Q: The target is an Lrp/AsnC family transcriptional regulator from Clostridia: MEKLLKILEGNARISLEDMATMINEAPETVAMKMDQMQKAHIINGYRALIDWEKAGVAHVQAIIELRVTPRRDCGFDEVAATIANFEEVDSVLLMSGGYDLSLVVKGTSFQDIALFVAKRLSPIEGVLSTATHFVLKTYKKDGVLYGDEMKDEREYQ

The starting binder is a nanobody, numbered sequentially: QVKLQESGGGLVQPGESLTLSCAVSVRIDDIFFLGWYRQAPGKQREMVASIFDNGITYYLDSVKGRFTVSRDNTKNTVKLQMNSLKPEDTAIYYCNALLEEDNIMLEYWGQGTQVTVSS

Modelled complex:
């Protein structure tokens, strides 16, 4: 099980037969295990990792720190669930330290992100403050290198 | 520390007008976004009007044509002109500012001012 998941994490487009060979199992057994893991929410999805700057599409990100008054009966879960439902939000994490929730948010401009904060986050009951950190450049994310600069340097080494 | 102070609230009759002002402790030209929010008893806070540093404005649909947000750089204030007031406009009105410093956008709130439109 762990070996299958580690291979899949590195190559989600691996063929069923190649996976079966790598873990020494029958292809139909591998297919059954993957289906069971999806139904059990062990595997929650697949997505392409896209360099939007190279695609020529306007795309910006920000990391937003929230300070939140916890609810007596649910702590931070109600606010986190509300925020997780917004399409603009790519990530919601409960944090240790000086703030409560960390968000990753996307938009077509920093003005779009500011409007999202103003319209969606600031009105939420219990949100005490926001601090928005604009992402200026992505070097590596989800184990994947971005930008030709990082790849070119490795080629010369 | 950035401070925001609202003024201009009060009790009015339906159809009357009020002007709210928000005094800011930093240069208003240095503020990326200024917004007016309101919260009626038992309801969630909602953004009613806002203005960006480039002059672009945004309004809640229910106040479009009645409310106007503007900056007054000489008095270092943002104003909310509220015309044709209705009982449903009764709320505490809050000023909000988003300041950008070194690619970090920080949020500040005022204390609020009561607007009551008699029924």
């Amino acid at each position: 099980m762990e070996k299958l998941l580690k291979i899949l994490e590195g190559n989600a487009r691996i063929s069923l037969e190649d996976m079966a060979t790598m873990i020494n199992e029958a292809p139909e057994t591998v297919a059954m295990k993957m289906d069971q893991m999806q139904k059990a929410h062990i595997i929650n999805g697949y997505r392409a990792l896209i360099d939007w700057e190279k695609a020529g599409v306007a795309h910006v990100q920000a990391i937003i720190e929230l300070r939140v008054t916890p609810r007596r009966d649910c702590g931070f879960d109600e606010v986190a669930a509300t925020i997780a439902n917004f399409e603009e939000v790519d990530s919601v994490l409960l944090m240790s330290g000086g703030y409560d929730l960390s968000l990753v948010v996307k938009g077509t401009s920093f003005q779009d992100i500011a409007l999202f904060v103003a319209k969606r986050l600031s009105p939420i009951e219990g949100v005490l403050s926001t601090a928005t950190h604009f992402v200026l450049k992505t070097y590596k994310k989800d184990g994947v290198l971005y930008g030709d600069e990082m790849k070119d340097e490795r080629e010369y080494q | 520390q950035v401070k925001l102070q609202e003024s201009g609230g009060g009790l009015v009759q339906p159809g009357e007008s009020l002007t709210l002002s928000c005094a800011v402790s930093v240069r208003i030209d240095d503020i990326f976004f200024l917004g007016w929010y309101r919260q009626a008893p038992g309801k969630q806070r909602e953004m009613v009007a806002s203005i960006f540093d480039n002059g672009i404005t945004y309004y809640l649909d229910s106040v479009k044509g009645r409310f106007t947000v503007s900056r007054d750089n000489t008095k270092n204030t943002v104003k909310l002109q509220m015309n044709s007031l209705k009982p449903e406009d009764t709320a505490i009105y809050y000023c909000n500012a988003l300041l950008e410093e070194d690619n970090i956008m920080l949020e500040y709130w005022g204390q609020g001012t009561q607007v009551t439109v008699s029924s």

A: All structures and binding effects here are computed predictions, with no laboratory measurement behind them.

Q: Would tryptophan in place of the binder's Phe33, with phenylalanine in place of Ile56, give me a better binder?

A: No, a far worse one is predicted. Phe33 in CDR1 rests against target Ala118, while Ile56 in CDR2 only grazes target Gln111. The candidate has no reliable bound pose. The larger rings may crowd the target helix, but neither can be blamed individually.

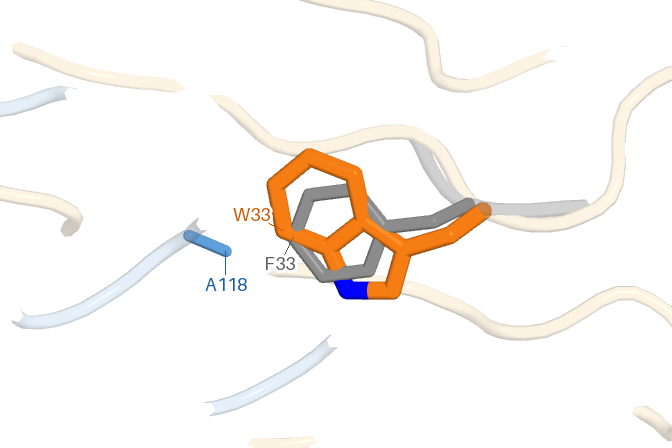
Tryptophan (orange) in place of binder Phe33 (gray), with target Ala118 (blue). Each close-up shows one of several predicted models, with close polar atoms joined by dashes; the discussion ignores those that don't recur across predictions.

Q: Imagine the starting binder with valine in place of Phe32, tyrosine in place of Phe52 and arginine in place of Tyr58. How would its affinity compare?

A: Predicted affinity is far lower. The original rings cover the target helix: Phe32 meets its Gln111 and Ala114, Phe52 its Gln111 and Leu115, and Tyr58 its Leu115 and Lys119, hydrogen bonding to the latter. Losing aromatic cover may be responsible, though the new pose is too uncertain to interpret.

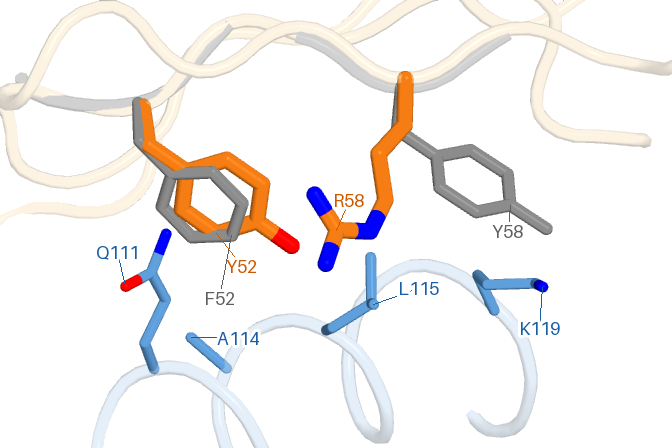
Tyrosine in place of binder Phe52 and arginine in place of Tyr58, overlaid on the earlier pose with target Gln111, Ala114, Leu115 and Lys119.

Q: With only tyrosine in place of Phe52, does the nanobody bind more tightly or more loosely?

A: More loosely, by prediction. Tyr52 hydrogen bonds to the backbone of target Gln111 but loses target Leu115. The polar bond apparently fails to repay the lost hydrophobic packing, even with binder Arg45 now reaching target Pro123.

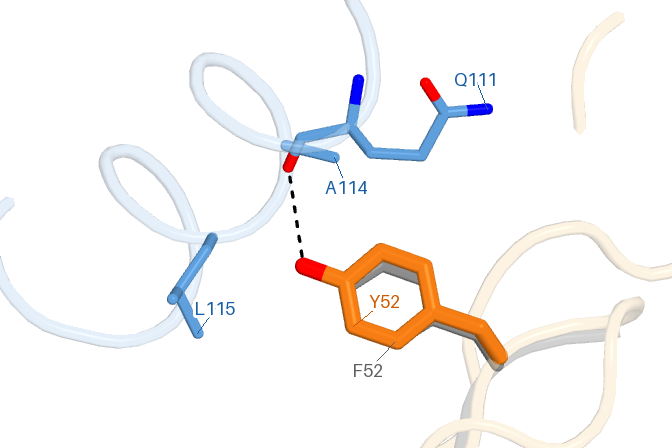
Tyrosine in place of binder Phe52, with target Gln111, Ala114 and Leu115.

Q: With asparagine in place of Glu107, would the binder lose grip?

A: No, its modelled grip tightens, and this becomes the current lead. The shorter, neutral CDR3 residue gives up a hydrogen bond to target Ser122, keeps those to Thr130 and adds contact with Ser129, perhaps fitting that target strand more snugly. Binder Leu98 also gains target Val117, while binder Asn103 loses target Phe134 and Leu136.

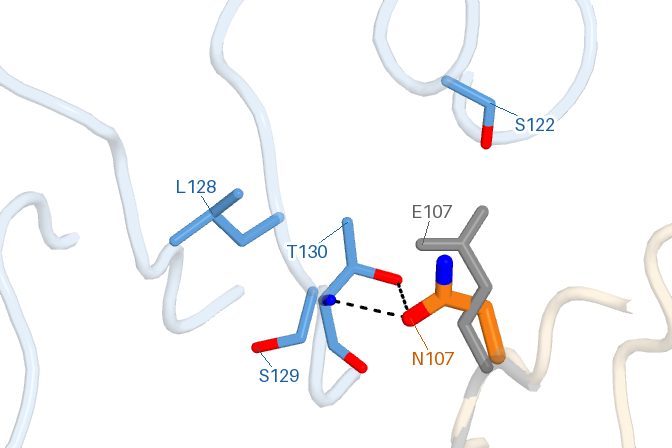
Asparagine in place of binder Glu107, with target Ser122, Leu128, Ser129 and Thr130.

Q: What's the verdict on histidine in place of the binder's Tyr58, leucine in place of Met105 and glutamate back in place of Asn107?

A: Favourable: predicted binding improves, and all three carry forward into the current lead. Binder position 58 shifts from target Lys119 to Leu115. Leu105 drops methionine's contacts with target Ala114 and Val117 but keeps Phe134 and the backbone bond to Thr132. Glu107 regains target Ser122, and binder Asn103 again pairs with the backbone of target Phe134. Since glutamate merely returns, the gain over the start belongs to His58, Leu105 or both.

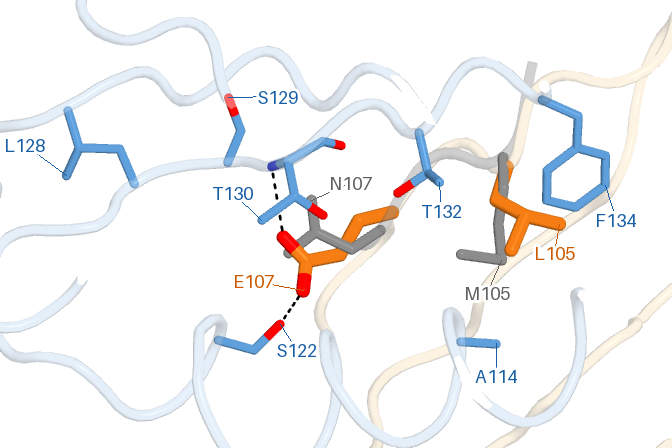
Leucine in place of binder Met105 and glutamate in place of Asn107, with target Ala114, Ser122, Leu128, Ser129, Thr130, Thr132 and Phe134.

Q: Is the candidate with valine in place of Ile104 a poorer binder than the current lead?

A: No, it is predicted to be equivalent, so the current lead stays. Both CDR3 side chains lie against target His133, suggesting that isoleucine's extra carbon adds little.

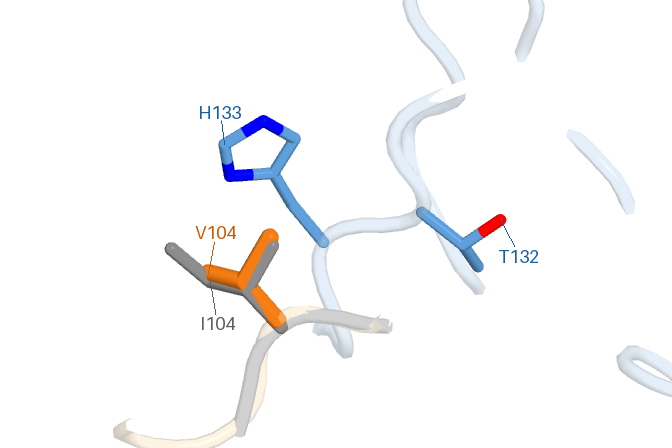
Valine in place of binder Ile104, with target Thr132 and His133.

Q: Would leucine in place of both Phe32 and Phe33, plus phenylalanine in place of Leu98, give me a better binder?

A: No, an equivalent one is expected, and none is kept. Both CDR1 leucines merely brush the helix that the rings cover. In CDR3, Phe98 trades target Ala114 for Val117 and Ala118. Gains and losses may be cancelling.

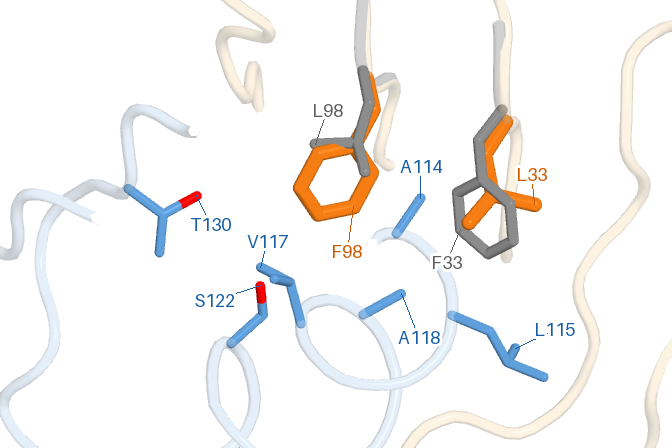
Phenylalanine in place of binder Leu98 and leucine in place of Phe33, with target Ala114, Leu115, Val117, Ala118, Ser122 and Thr130.

Q: Imagine the current lead with just leucine in place of Phe32 and phenylalanine in place of Leu98. How would affinity compare?

A: Computed affinity is lower. Phe98 again reaches target Val117 and Ala118, while Leu32 loses target Gln111 and scarcely meets Ala114. Only position 33 differs from the previous candidate, so leucine there seems helpful in this setting.

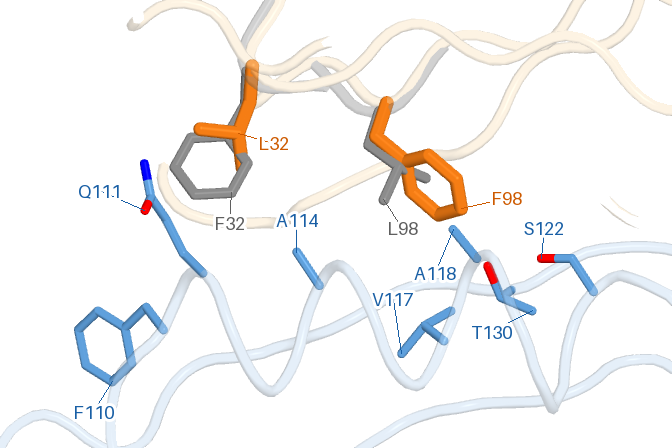
Phenylalanine in place of binder Leu98 and leucine in place of Phe32, with target Phe110, Gln111, Ala114, Val117, Ala118, Ser122 and Thr130.

Q: Does the candidate with glutamate in place of Phe32 and valine in place of Leu106 bind more tightly or more loosely?

A: Far more loosely, the prediction says, and no dependable pose emerges. Leu106 in CDR3 has only marginal contact with target Ala131 to lose. Swapping the ring against target Gln111 and Ala114 for a charge is the likelier cause, though the replacements are not separated.

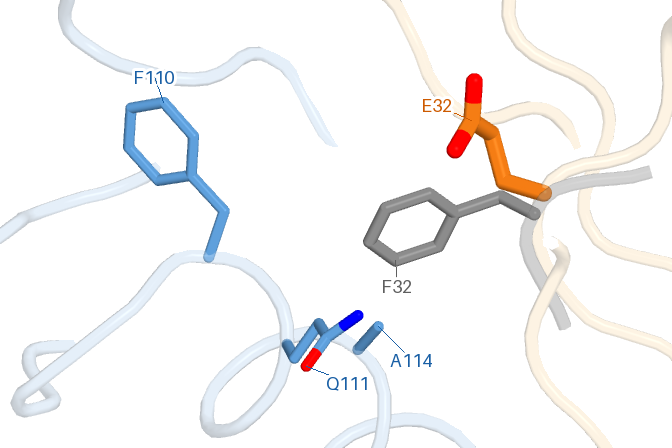
Glutamate in place of binder Phe32, with target Phe110, Gln111 and Ala114.

Q: With leucine in place of Asn54, would the binder lose grip?

A: Yes, its predicted grip loosens greatly. Either CDR2 residue only skims target Gln111, and binder Arg45 even gains a hydrogen bond to the backbone of target Ser122. The contacts do not explain this loss.

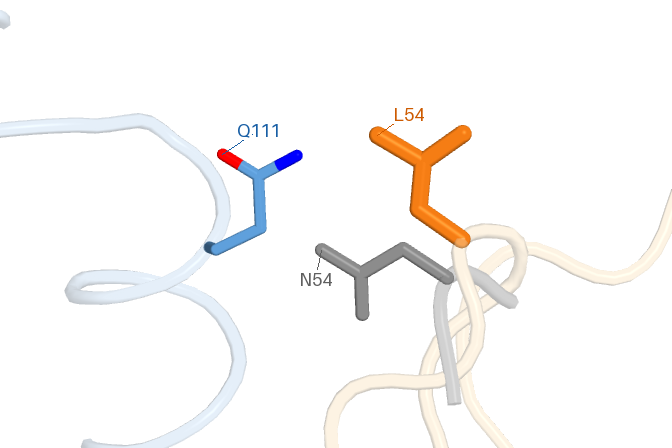
Leucine in place of binder Asn54, with target Gln111.

Q: What's the verdict on leucine in place of the binder's Phe32 alone?

A: Unfavourable, with far weaker predicted binding. Packing against target Gln111 and Ala114 dwindles to a faint touch on Ala114. Hydrophobicity alone seems insufficient, and the ring's reach and flat face probably matter. The milder loss when Phe98 accompanies Leu32 suggests partial compensation.

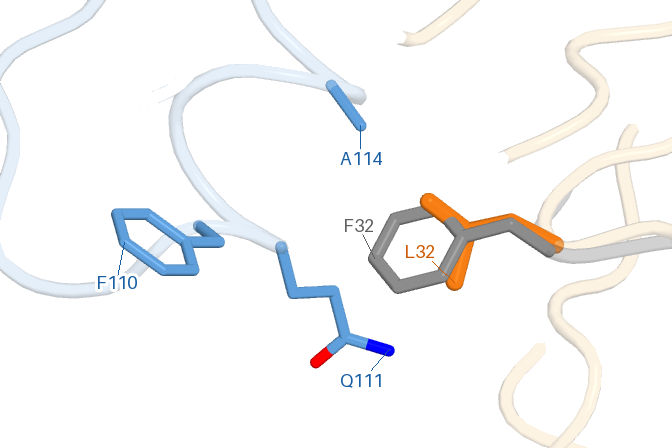
Leucine in place of binder Phe32, with target Phe110, Gln111 and Ala114.

Q: Is the candidate with tyrosine in place of Phe33, lysine in place of Asn103 and valine in place of Ile104 a poorer binder?

A: Yes, it is predicted to be far poorer. Tyr33 keeps target Ala118 but loses Leu115. Lys103 gives up the backbone bond to target Phe134 and the packing against Leu136. Val104 still meets target His133 and is neutral alone, so suspicion falls on the added hydroxyl, the disrupted strand pairing or both.

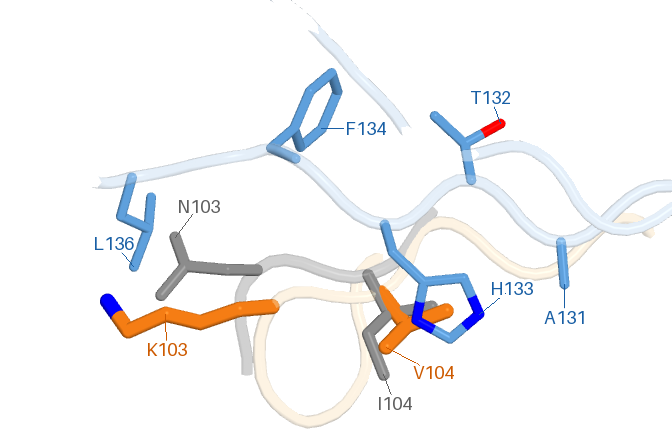
Lysine in place of binder Asn103 and valine in place of Ile104, with target Ala131, Thr132, His133, Phe134 and Leu136.

Q: Would leucine in place of Phe33, with valine in place of Ile104, give me a better binder?

A: Yes, a better one is predicted, and it becomes the current lead. Binder position 33 moves from target Leu115 and Ala118 to Ala114, and binder Phe32 gains target Phe110. Val104 retains target His133. Since valine alone changes little, Leu33 probably drives the gain, perhaps by giving the neighbouring ring room to settle.

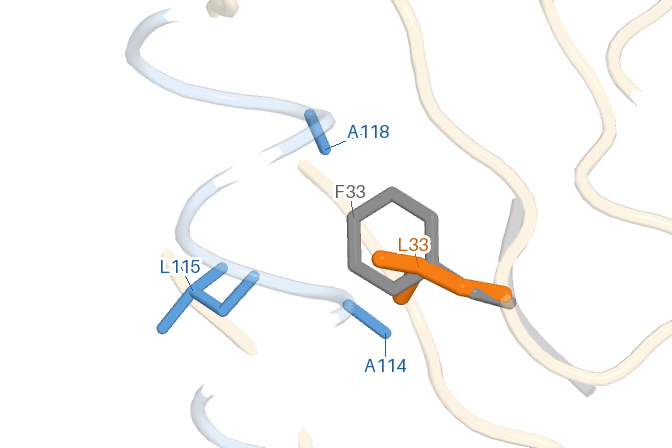
Leucine in place of binder Phe33, with target Ala114, Leu115 and Ala118.

Q: Imagine the current lead with glutamine in place of Asn54. How would affinity compare?

A: Expected affinity is roughly unchanged, so asparagine stays. Its glancing contact with target Gln111 gives way to no consistent contact. Tolerating another amide but not leucine hints that this loop position prefers polarity.

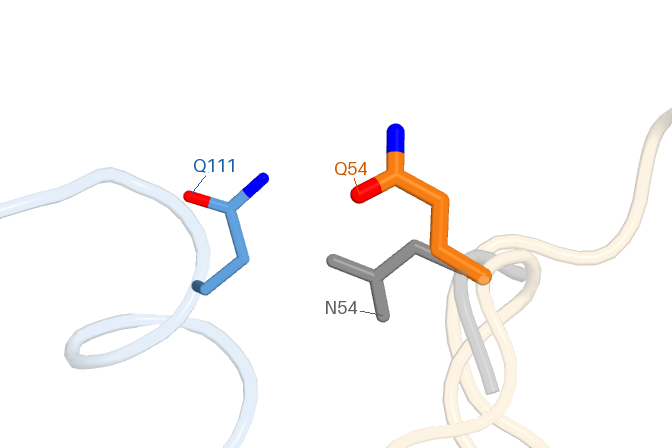
Glutamine in place of binder Asn54, with target Gln111.

Q: With aspartate in place of Leu33, does the nanobody bind more tightly or more loosely?

A: More loosely, as modelled. Asp33 leaves target Ala114 and only grazes Ala118. Binder Leu98 and Leu105 also lose that Ala114 contact, and binder Phe32 loses target Phe110. Despite new packing by binder Phe52 and Leu106, a charge appears to unsettle this hydrophobic cluster.

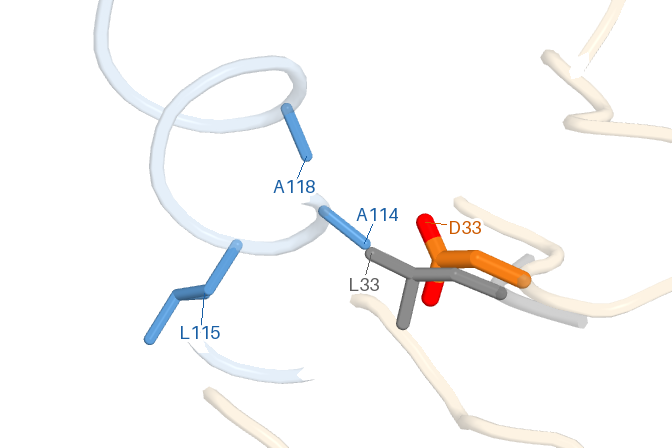
Aspartate in place of binder Leu33, with target Ala114, Leu115 and Ala118.

Q: Which design is best overall?

A: The one carrying Leu33, His58, Val104 and Leu105. It is predicted to bind far better than the start, with a confidently modelled interface: QVKLQESGGGLVQPGESLTLSCAVSVRIDDIFLLGWYRQAPGKQREMVASIFDNGITHYLDSVKGRFTVSRDNTKNTVKLQMNSLKPEDTAIYYCNALLEEDNVLLEYWGQGTQVTVSS

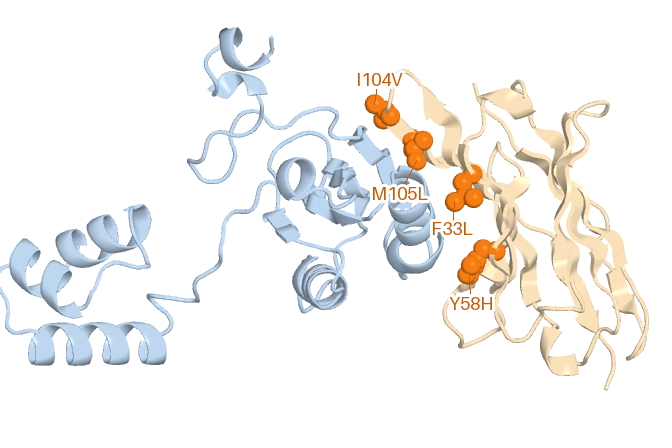
The final complex, with the target pale blue, the binder pale orange and side chains differing from the start as orange spheres.

Q: What does this target want from a binder?

A: The predictions favour largely hydrophobic cover for the target helix from Phe110 to Lys119. On the binder, that means phenylalanine at 32 and 52 and the smaller leucine at 33, supported by His58, Leu98 and framework Tyr37 and Met47.

Along the target strand from Thr130 to Phe134, they favour backbone pairing through binder Asn103, Leu105 and Glu107. Binder position 104 accepts valine or isoleucine, and 107 suits a hydrogen-bonding side chain, either glutamate or asparagine.

They argue against leucine alone at binder position 32, aspartate at 33, tyrosine at 52 and leucine at 54. Valine or glutamate at 32, larger rings at 33 and lysine at 103 also look risky, though these appear only alongside other replacements.